User: A glutamine on one of the target's helices stands out, with side chains from both helices of a 65-residue minibinder gathered around it. The target is a DUF1491 domain-containing protein from a Rhodospirillaceae bacterium.

Target sequence: MSDPRLKSILQIQAAVLASSKKGIPTTVVKRGDPDAGIIFVKVFGGTIGCVIFNQLYDFREDRLYWSKLTGDKPVREAEADKLIEKQMGFDEDIWVLEVEDKLLRNPLDPD

Starting binder: SFLDELNRRAIDLLEASFELLDFVARERARGAISDEEFEELARLIFDVGNVAPDILGEVVRRRRQ

Here is the predicted structure of the unmutated complex.
């Protein structure tokens, strides 16, 4: 039985379209594997700082879910960038999407 | 402005690629093309759809200057 997971490239393109139509600046800063590359979303909220959303795999549920790599509170952009660099060094197949949104929303997680 | 127009046209391009993908998906659903033909066409459409995000990123970058 297969898990009908959407391709990463489709998720990325859909998020870029949706955000851009809302006037939310969005940039693909690193391309990953088009089928299954794990997606990281850096959201810059201005003076309140940055959050990073990342996909994690739940082996028990056999599904992806969204987590915050930055934890409970936004961090400075320099710290967020260091976290992303570390992830790229760990896995060259990840996607990195950068979003400028004062509401710190993840365009790939509507909830 | 040039960047405003470029941004609007790149959004239109990305949206058009999704409309084409939807059309091809509907043709598969009614049996007009095979699953293999769908996957091949979808791959090509995603290649077209990659250009718009790059242009949108360029607009973001230029507006920051």
């Amino acid at each position: 039985m297969s898990d009908p997971r959407l391709k990463s490239i489709l998720q990325i393109q859909a998020a870029v379209l949706a955000s851009s139509k809302k006037g939310i600046p969005t940039t693909v800063v690193k391309r990953g594997d088009p089928d299954a590359g794990i997606i990281f979303v850096k959201v810059f909220g201005g003076t309140i700082g940055c959050v990073i959303f990342n996909q994690l795999y739940d082996f028990r549920e056999d599904r992806l879910y969204w987590s915050k790599l930055t934890g409970d509170k936004p961090v400075r952009e320099a710290e967020a960038d260091k976290l992303i660099e570390k992830q790229m060094g760990f896995d060259e197949d990840i996607w990195v999407l950068e979003v400028e949104d004062k509401l710190l929303r993840n365009p790939l997680d509507p909830d | 402005s040039f960047l405003d127009e470029l941004n609007r046209r790149a959004i239109d391009l990305l949206e058009a690629s999704f409309e084409l993908l939807d059309f091809v998906a509907r043709e598969r659903a009614r049996g007009a093309i095979s699953d293999e033909e769908f996957e091949e066409l979808a791959r090509l459409i995603f290649d077209v759809g990659n250009v718009a995000p790059d242009i949108l990123g360029e607009v973001v970058r230029r507006r920051r200057q």

How do the two fit together?

Model: That glutamine is the target's Q13. The binder's first helix lies against the target helix carrying it, along L10, A14, L17, S20 and K21. The second reaches the same helix and extends to the target's P25, R31 and E100. All structures and binding effects here are computed predictions, not experimental observations. Each candidate is compared with the incumbent, the best design so far.

User: The binder's L14 rests against the target's Q13, V16 and L17. What does L14S do?

Model: Predicted binding is much weaker, and the calculation finds no reliable placement for the binder. Serine is small and polar, so it probably leaves a hydrophobic patch in the middle of the site uncovered.

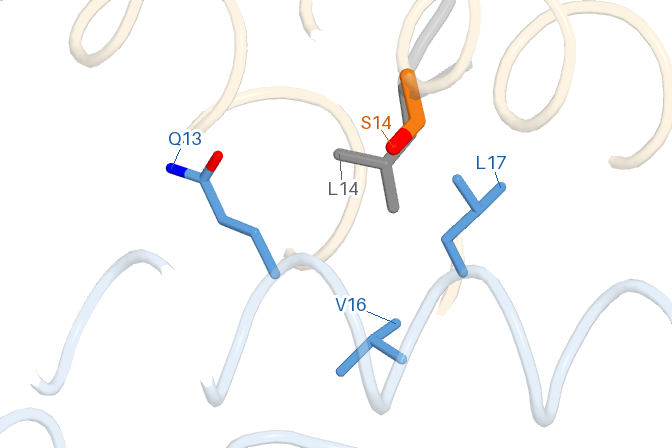
L14S beside the target's Q13, V16 and L17, with the old side chain gray, the new one orange and target residues blue. The close-ups each come from a single predicted structure, whose polar contacts are dashed; the text goes by what most predictions agree on, which may be fewer bonds.

User: And L14F, against those same target residues?

Model: It is strongly disfavored by the calculation, again without a dependable pose. Phenylalanine is hydrophobic, but its rigid ring may not fit where leucine does. Together, the two swaps suggest that size and shape matter here.

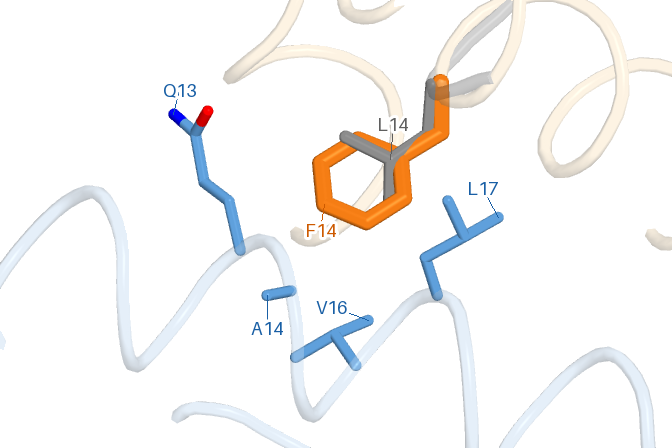
L14F laid onto the earlier design's pose, with the target's Q13, A14, V16 and L17.

User: The binder's I11 sits against the target's S20 and K21. How does I11Y fare?

Model: The result is a large predicted loss. No trustworthy arrangement emerges, so there are no new contacts to inspect, but tyrosine may be too bulky to sit this close to the target helix.

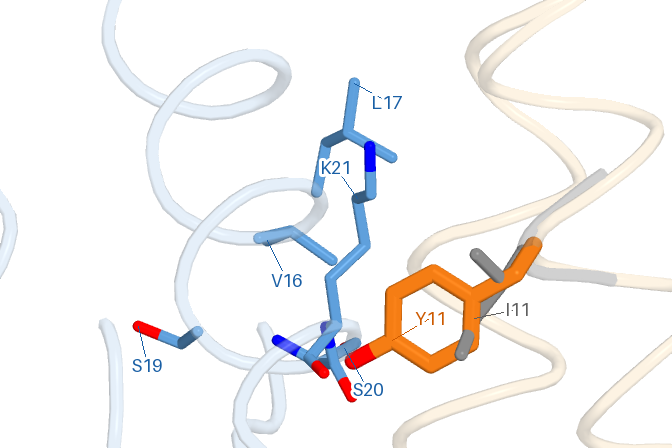
I11Y laid onto the earlier design's pose, with the target's V16, L17, S19, S20 and K21.

User: On the binder's second helix, F46 touches the target's I9 and L10 and has a backbone-mediated hydrogen bond with Q13. What about F46Y?

Model: Predicted binding is about the same. Tyrosine keeps those contacts and also reaches the target's K7. Elsewhere, the binder's L21 meets the target's L10, and its N50 adds a hydrogen bond to the target's R31. The hydroxyl seems to be accommodated without adding much, and the starting design remains the incumbent.

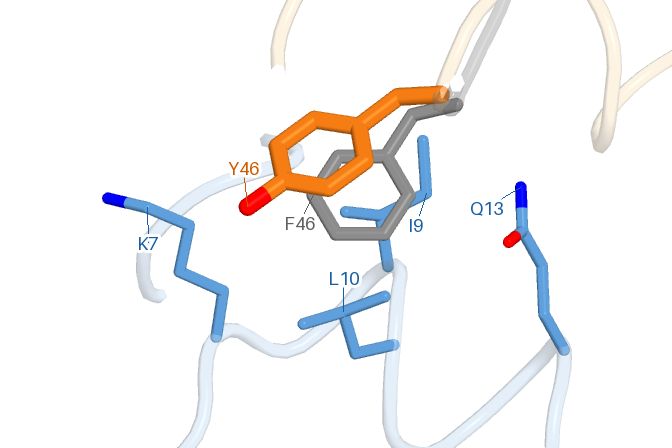
F46Y with the target's K7, I9, L10 and Q13.

User: What if that same ring by the target's I9 and L10 gives way to an acid, F46E?

Model: The modelled interface improves, and this candidate becomes the incumbent. Glutamate forms a salt bridge with the target's K7 while keeping the L10 contact and the backbone-mediated bond with Q13. The binder's L21 now touches the target's L10. Its N50 gains contact with the target's I9 and a hydrogen bond to R31, but gives up its packing against R31 and its bond to Q13.

The salt bridge is the likeliest cause, since tyrosine also reaches K7 and shares some of these shifts, yet brings no predicted gain.

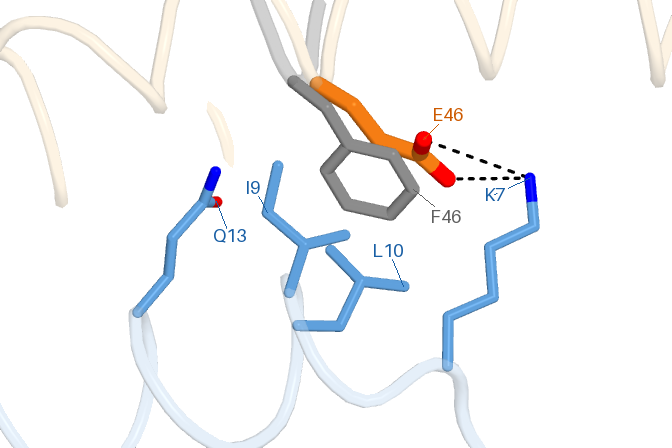
F46E with the target's K7, I9, L10 and Q13.

User: In this incumbent, the binder's F18 covers the target's Q13, A14 and L17. What happens with F18T?

Model: It is predicted to impair binding. Threonine only grazes the target's L17, and is probably too short to replace the ring's broad nonpolar face.

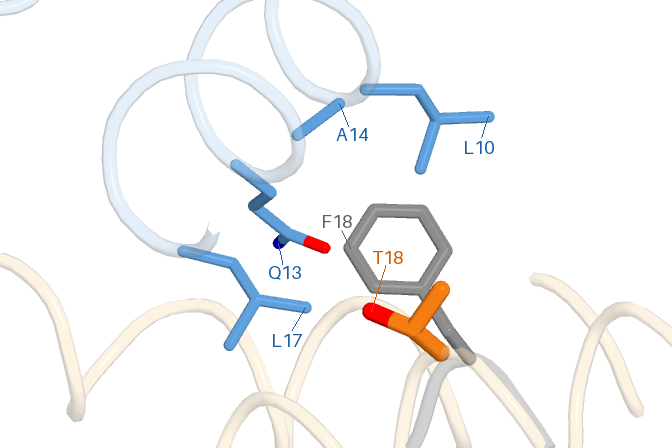
F18T with the target's L10, Q13, A14 and L17.

User: The binder's E46 pairs with the target's K7 and contacts L10 and Q13. How does E46N compare?

Model: Predicted binding is weaker. The salt bridge disappears, and asparagine merely brushes the target's L10 and Q13. This suggests that glutamate's charge and reach matter, beyond simply being polar. E46 stays.

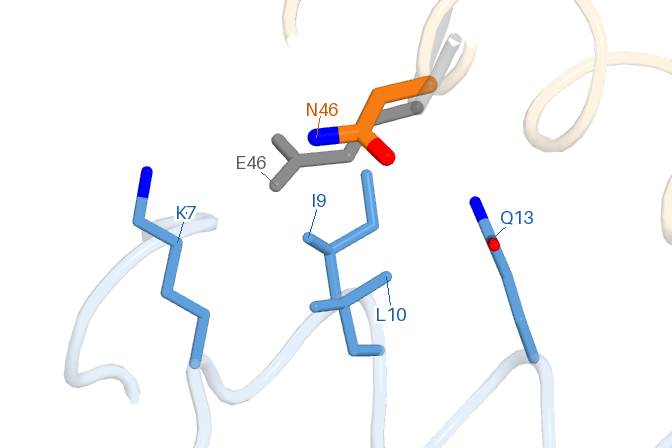
E46N with the target's K7, I9, L10 and Q13.

User: Farther along the second helix, the binder's V60 leans on the target's P25. What does V60P do?

Model: The modelled interface deteriorates sharply, leaving the binder's placement uncertain. Proline lacks the backbone hydrogen a helix needs, so it may distort the stretch that presents the binder's L56 and R64. That makes it a poor test of the P25 contact itself.

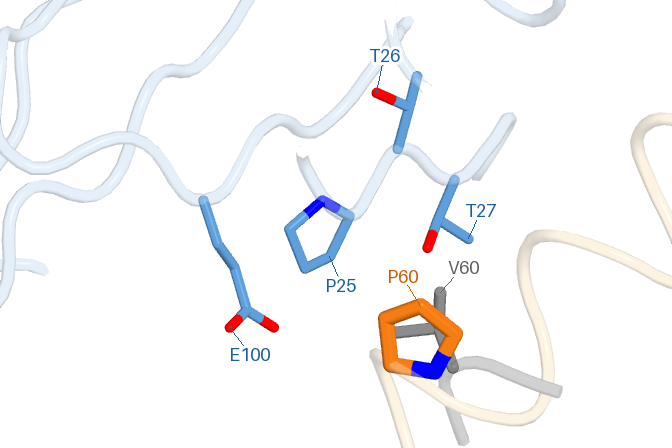
V60P with the target's P25, T26, T27 and E100.

User: The binder's D12, in the first helix, has no consistent contact with the target. What about D12N?

Model: The prediction is essentially unchanged. Asparagine does not engage the target either, so the charge here seems unimportant to the interface. The incumbent keeps D12.

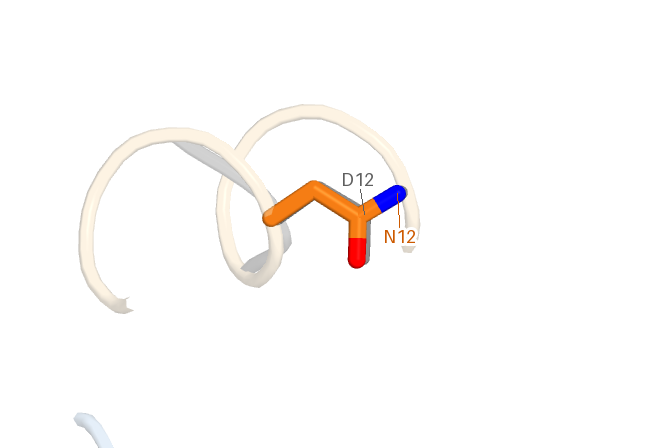
D12N, with no target residue near enough to draw.

User: And S34T? The binder's S34 lies in the loop between its helices, with no lasting target contact.

Model: The calculation rates the two about equally. Threonine also stays clear of the target, and the loop apparently tolerates the extra methyl group. This swap is not carried forward.

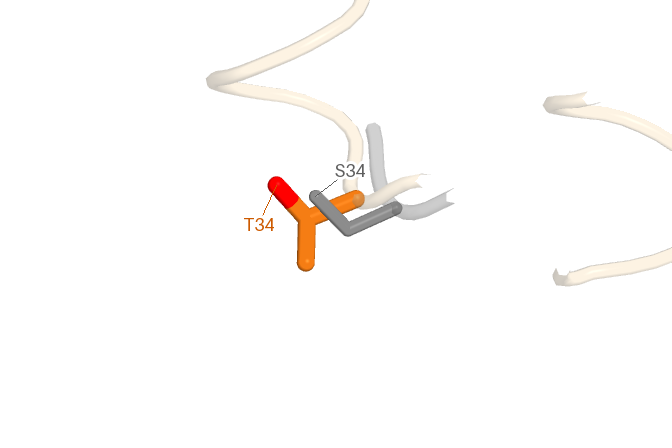
S34T, with no target residue within drawing range.

User: The binder's R61, late in the second helix, just skims the target's T27. How does R61V do?

Model: It is disfavored by the calculation. Valine makes no regular target contact, but losing so faint a touch hardly explains the result. Valine's lower helix propensity or the missing positive charge might contribute.

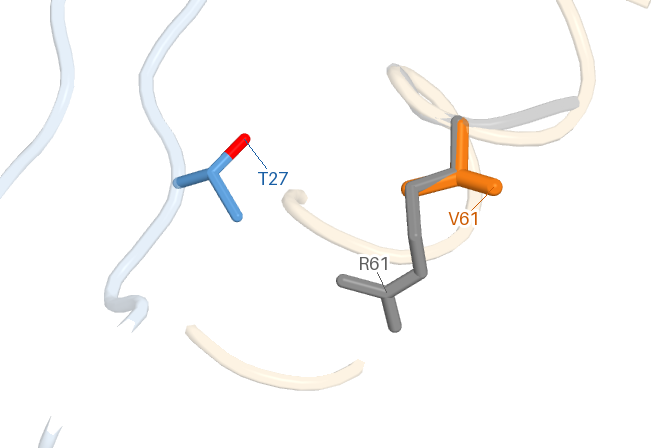
R61V with the target's T27.

User: Nearby, the binder's R64 forms a salt bridge with the target's E100. What comes of R64Y?

Model: A large predicted loss follows, with no convincing bound pose. Tyrosine cannot supply a positive charge, so this end of the helix probably loses an anchor, although the ring's shape could also be at fault.

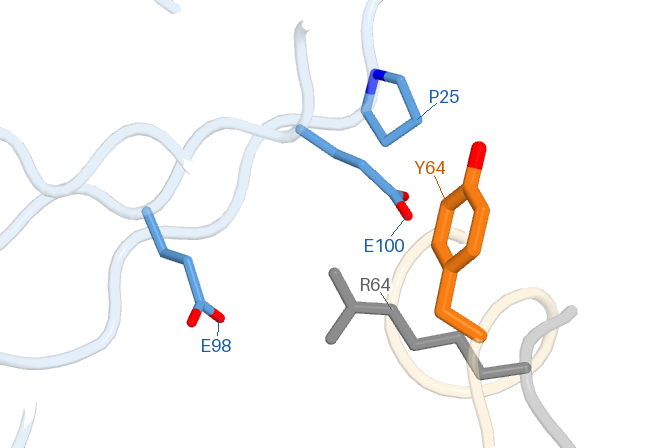
R64Y laid onto the earlier design's pose, with the target's P25, E98 and E100.

User: The binder's L56 nestles against the target's S20. What about L56H?

Model: Predicted binding is far weaker, and the binder has no well-defined position. Although the neighbor is a serine, the space seems to suit leucine. A flat, polar ring may fit poorly there or be costly to bury.

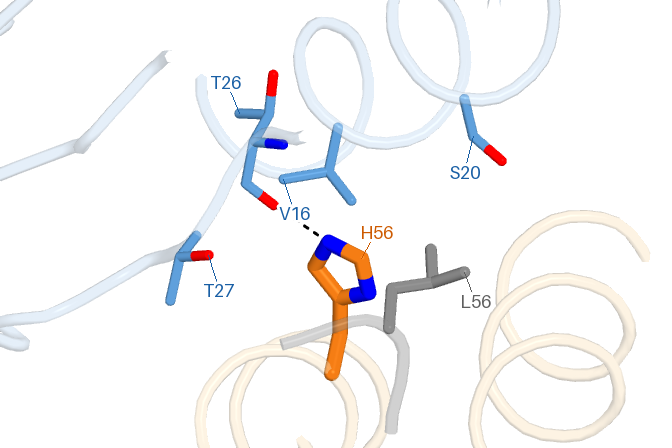
L56H with the target's V16, S20, T26 and T27.

User: Back at the arginine paired with the target's E100, what does R64N do?

Model: The calculation strongly disfavors it and cannot settle on a pose. Small asparagine and bulky tyrosine both lack arginine's charge, which points to the lost salt bridge as their shared problem.

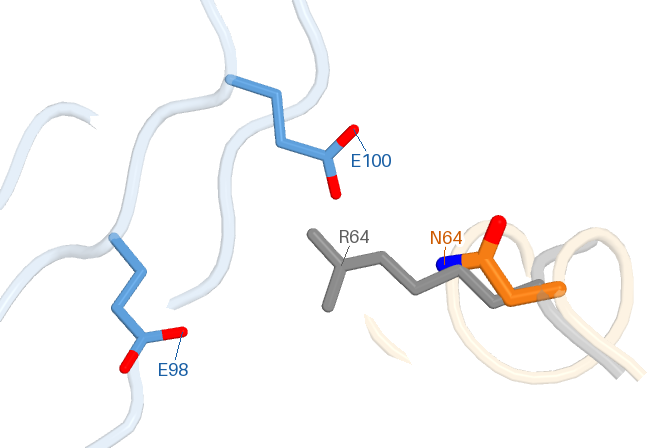
R64N with the target's E98 and E100.

User: On the first helix, the binder's L21 touches the target's L10. How about L21R?

Model: Predicted binding holds roughly level. Arginine still touches the target's L10, plausibly through the nonpolar stem of its side chain. The binder's E46 trades contact with the target's L10 for I9, and its N50 regains the hydrogen bond to Q13. The position looks tolerant, and the incumbent stands.

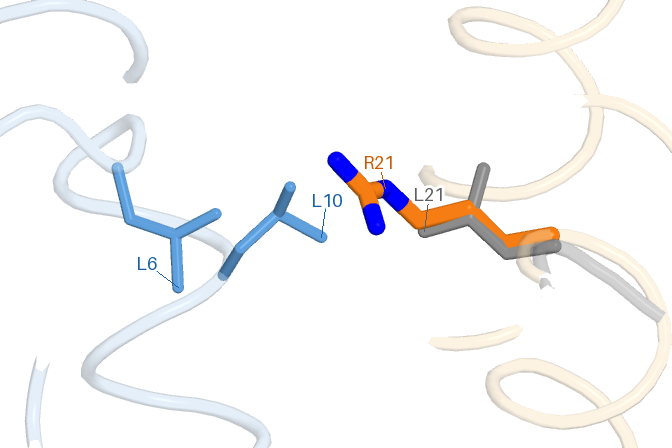
L21R with the target's L6 and L10.

User: The binder's S17 makes only glancing contact with the target's Q13. What happens with S17N?

Model: There is no clear predicted gain or loss. Asparagine has no persistent target contact, while the binder's E46 picks up the target's I9 and its L14 slips off V16. Serine's light touch probably contributes little, and the swap is not kept.

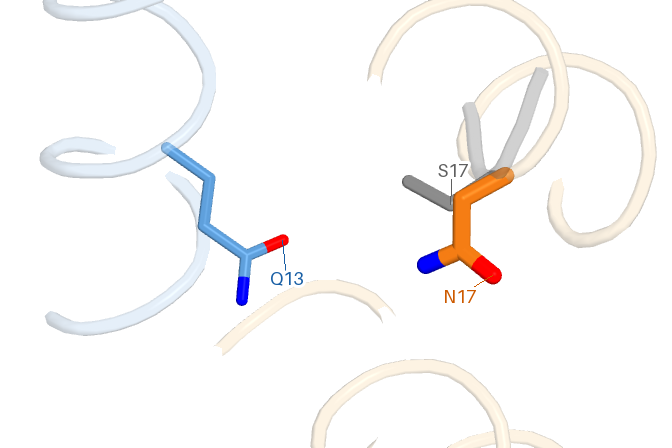
S17N with the target's Q13.

User: What about F18E, replacing the binder's ring over the target's Q13, A14 and L17?

Model: The modelled interface deteriorates badly. Glutamate only skirts those residues, and the binder's I11 loses contact with the target's K21. The loss is larger than with threonine, probably because a charge now faces a mostly nonpolar patch. Unlike at position 46, the acid finds no salt bridge.

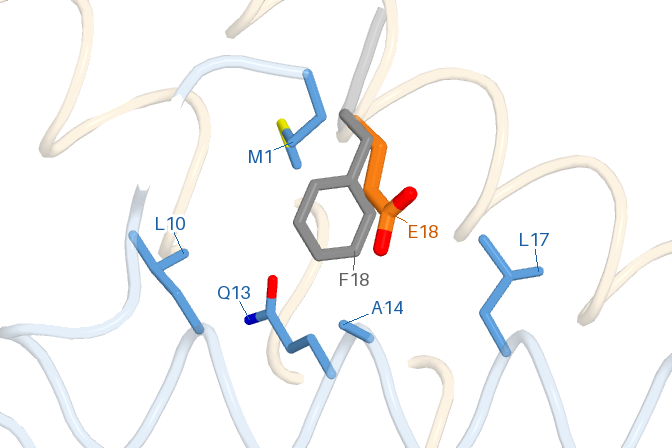
F18E with the target's M1, L10, Q13, A14 and L17.

User: With E46 in place, the binder's L14 still meets the target's Q13, V16 and L17. How does L14F fare in this background?

Model: It is again predicted to impair binding severely, with no reliable pose. The salt bridge on the other helix does not compensate, which supports the idea of a local misfit.

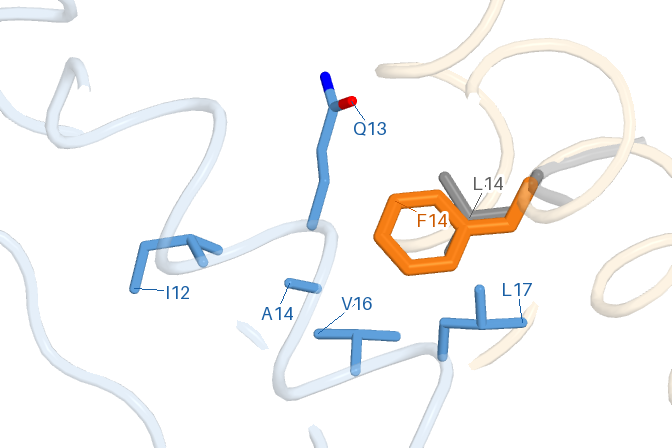
L14F laid onto the earlier design's pose, with the target's I12, Q13, A14, V16 and L17.

User: The binder's N50, on the second helix, touches the target's I9 and hydrogen-bonds with R31, including through the backbone. What does N50M do?

Model: Predicted binding is stronger, making this candidate the incumbent. Methionine gives up the hydrogen bonds but settles among the target's I9, Q13, V28, R31 and W95, and the binder's E46 gains contact with I9. The long, flexible side chain appears to fill a largely hydrophobic recess that asparagine cannot, outweighing the lost polar bonds.

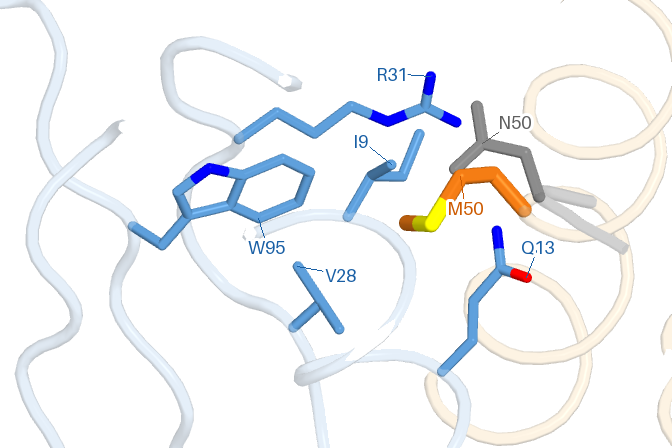
N50M with the target's I9, Q13, V28, R31 and W95.

User: Which design comes out best overall?

Model: The one carrying F46E+N50M, which has a confidently modelled interface and much stronger predicted binding than the start.

Final binder: SFLDELNRRAIDLLEASFELLDFVARERARGAISDEEFEELARLIEDVGMVAPDILGEVVRRRRQ

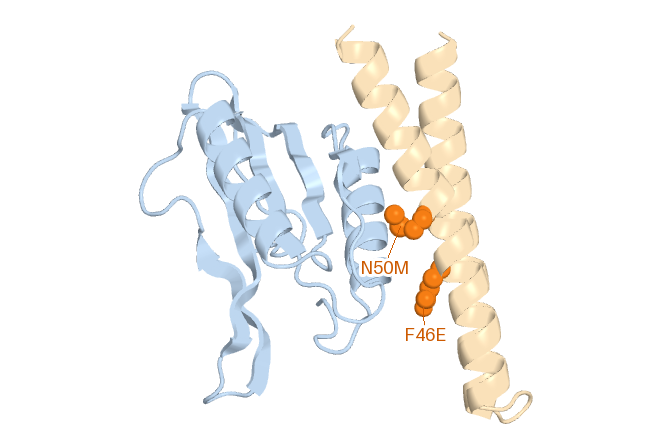
The whole final complex, with the target pale blue, the binder pale orange and the side chains that differ from the start as orange spheres.

User: So what does this target want from a binder?

Model: The predictions favor a well-fitted nonpolar center with matched charges at its edges. In the center, they favor the binder's L14 against the target's Q13, V16 and L17, a broad ring at binder position 18 over A14 and L17, and the aliphatic I11 and L56 beside the target's S20. Binder position 50 suits a long hydrophobic side chain reaching the target's V28 and W95.

At the edges, they favor glutamate at binder position 46 for the target's K7 and arginine at 64 for its E100. The binder's E15, R43 and D54 also pair with the target's K21, D35 and R31, respectively, though no swap tests them. Binder positions 12, 17, 21 and 34 tolerate the swaps tried.

The predictions argue against rings at binder positions 11, 14 and 56, small polar residues at 14 or 18, an acid at 18, proline at 60, valine at 61, and giving up the charge at 46 or 64.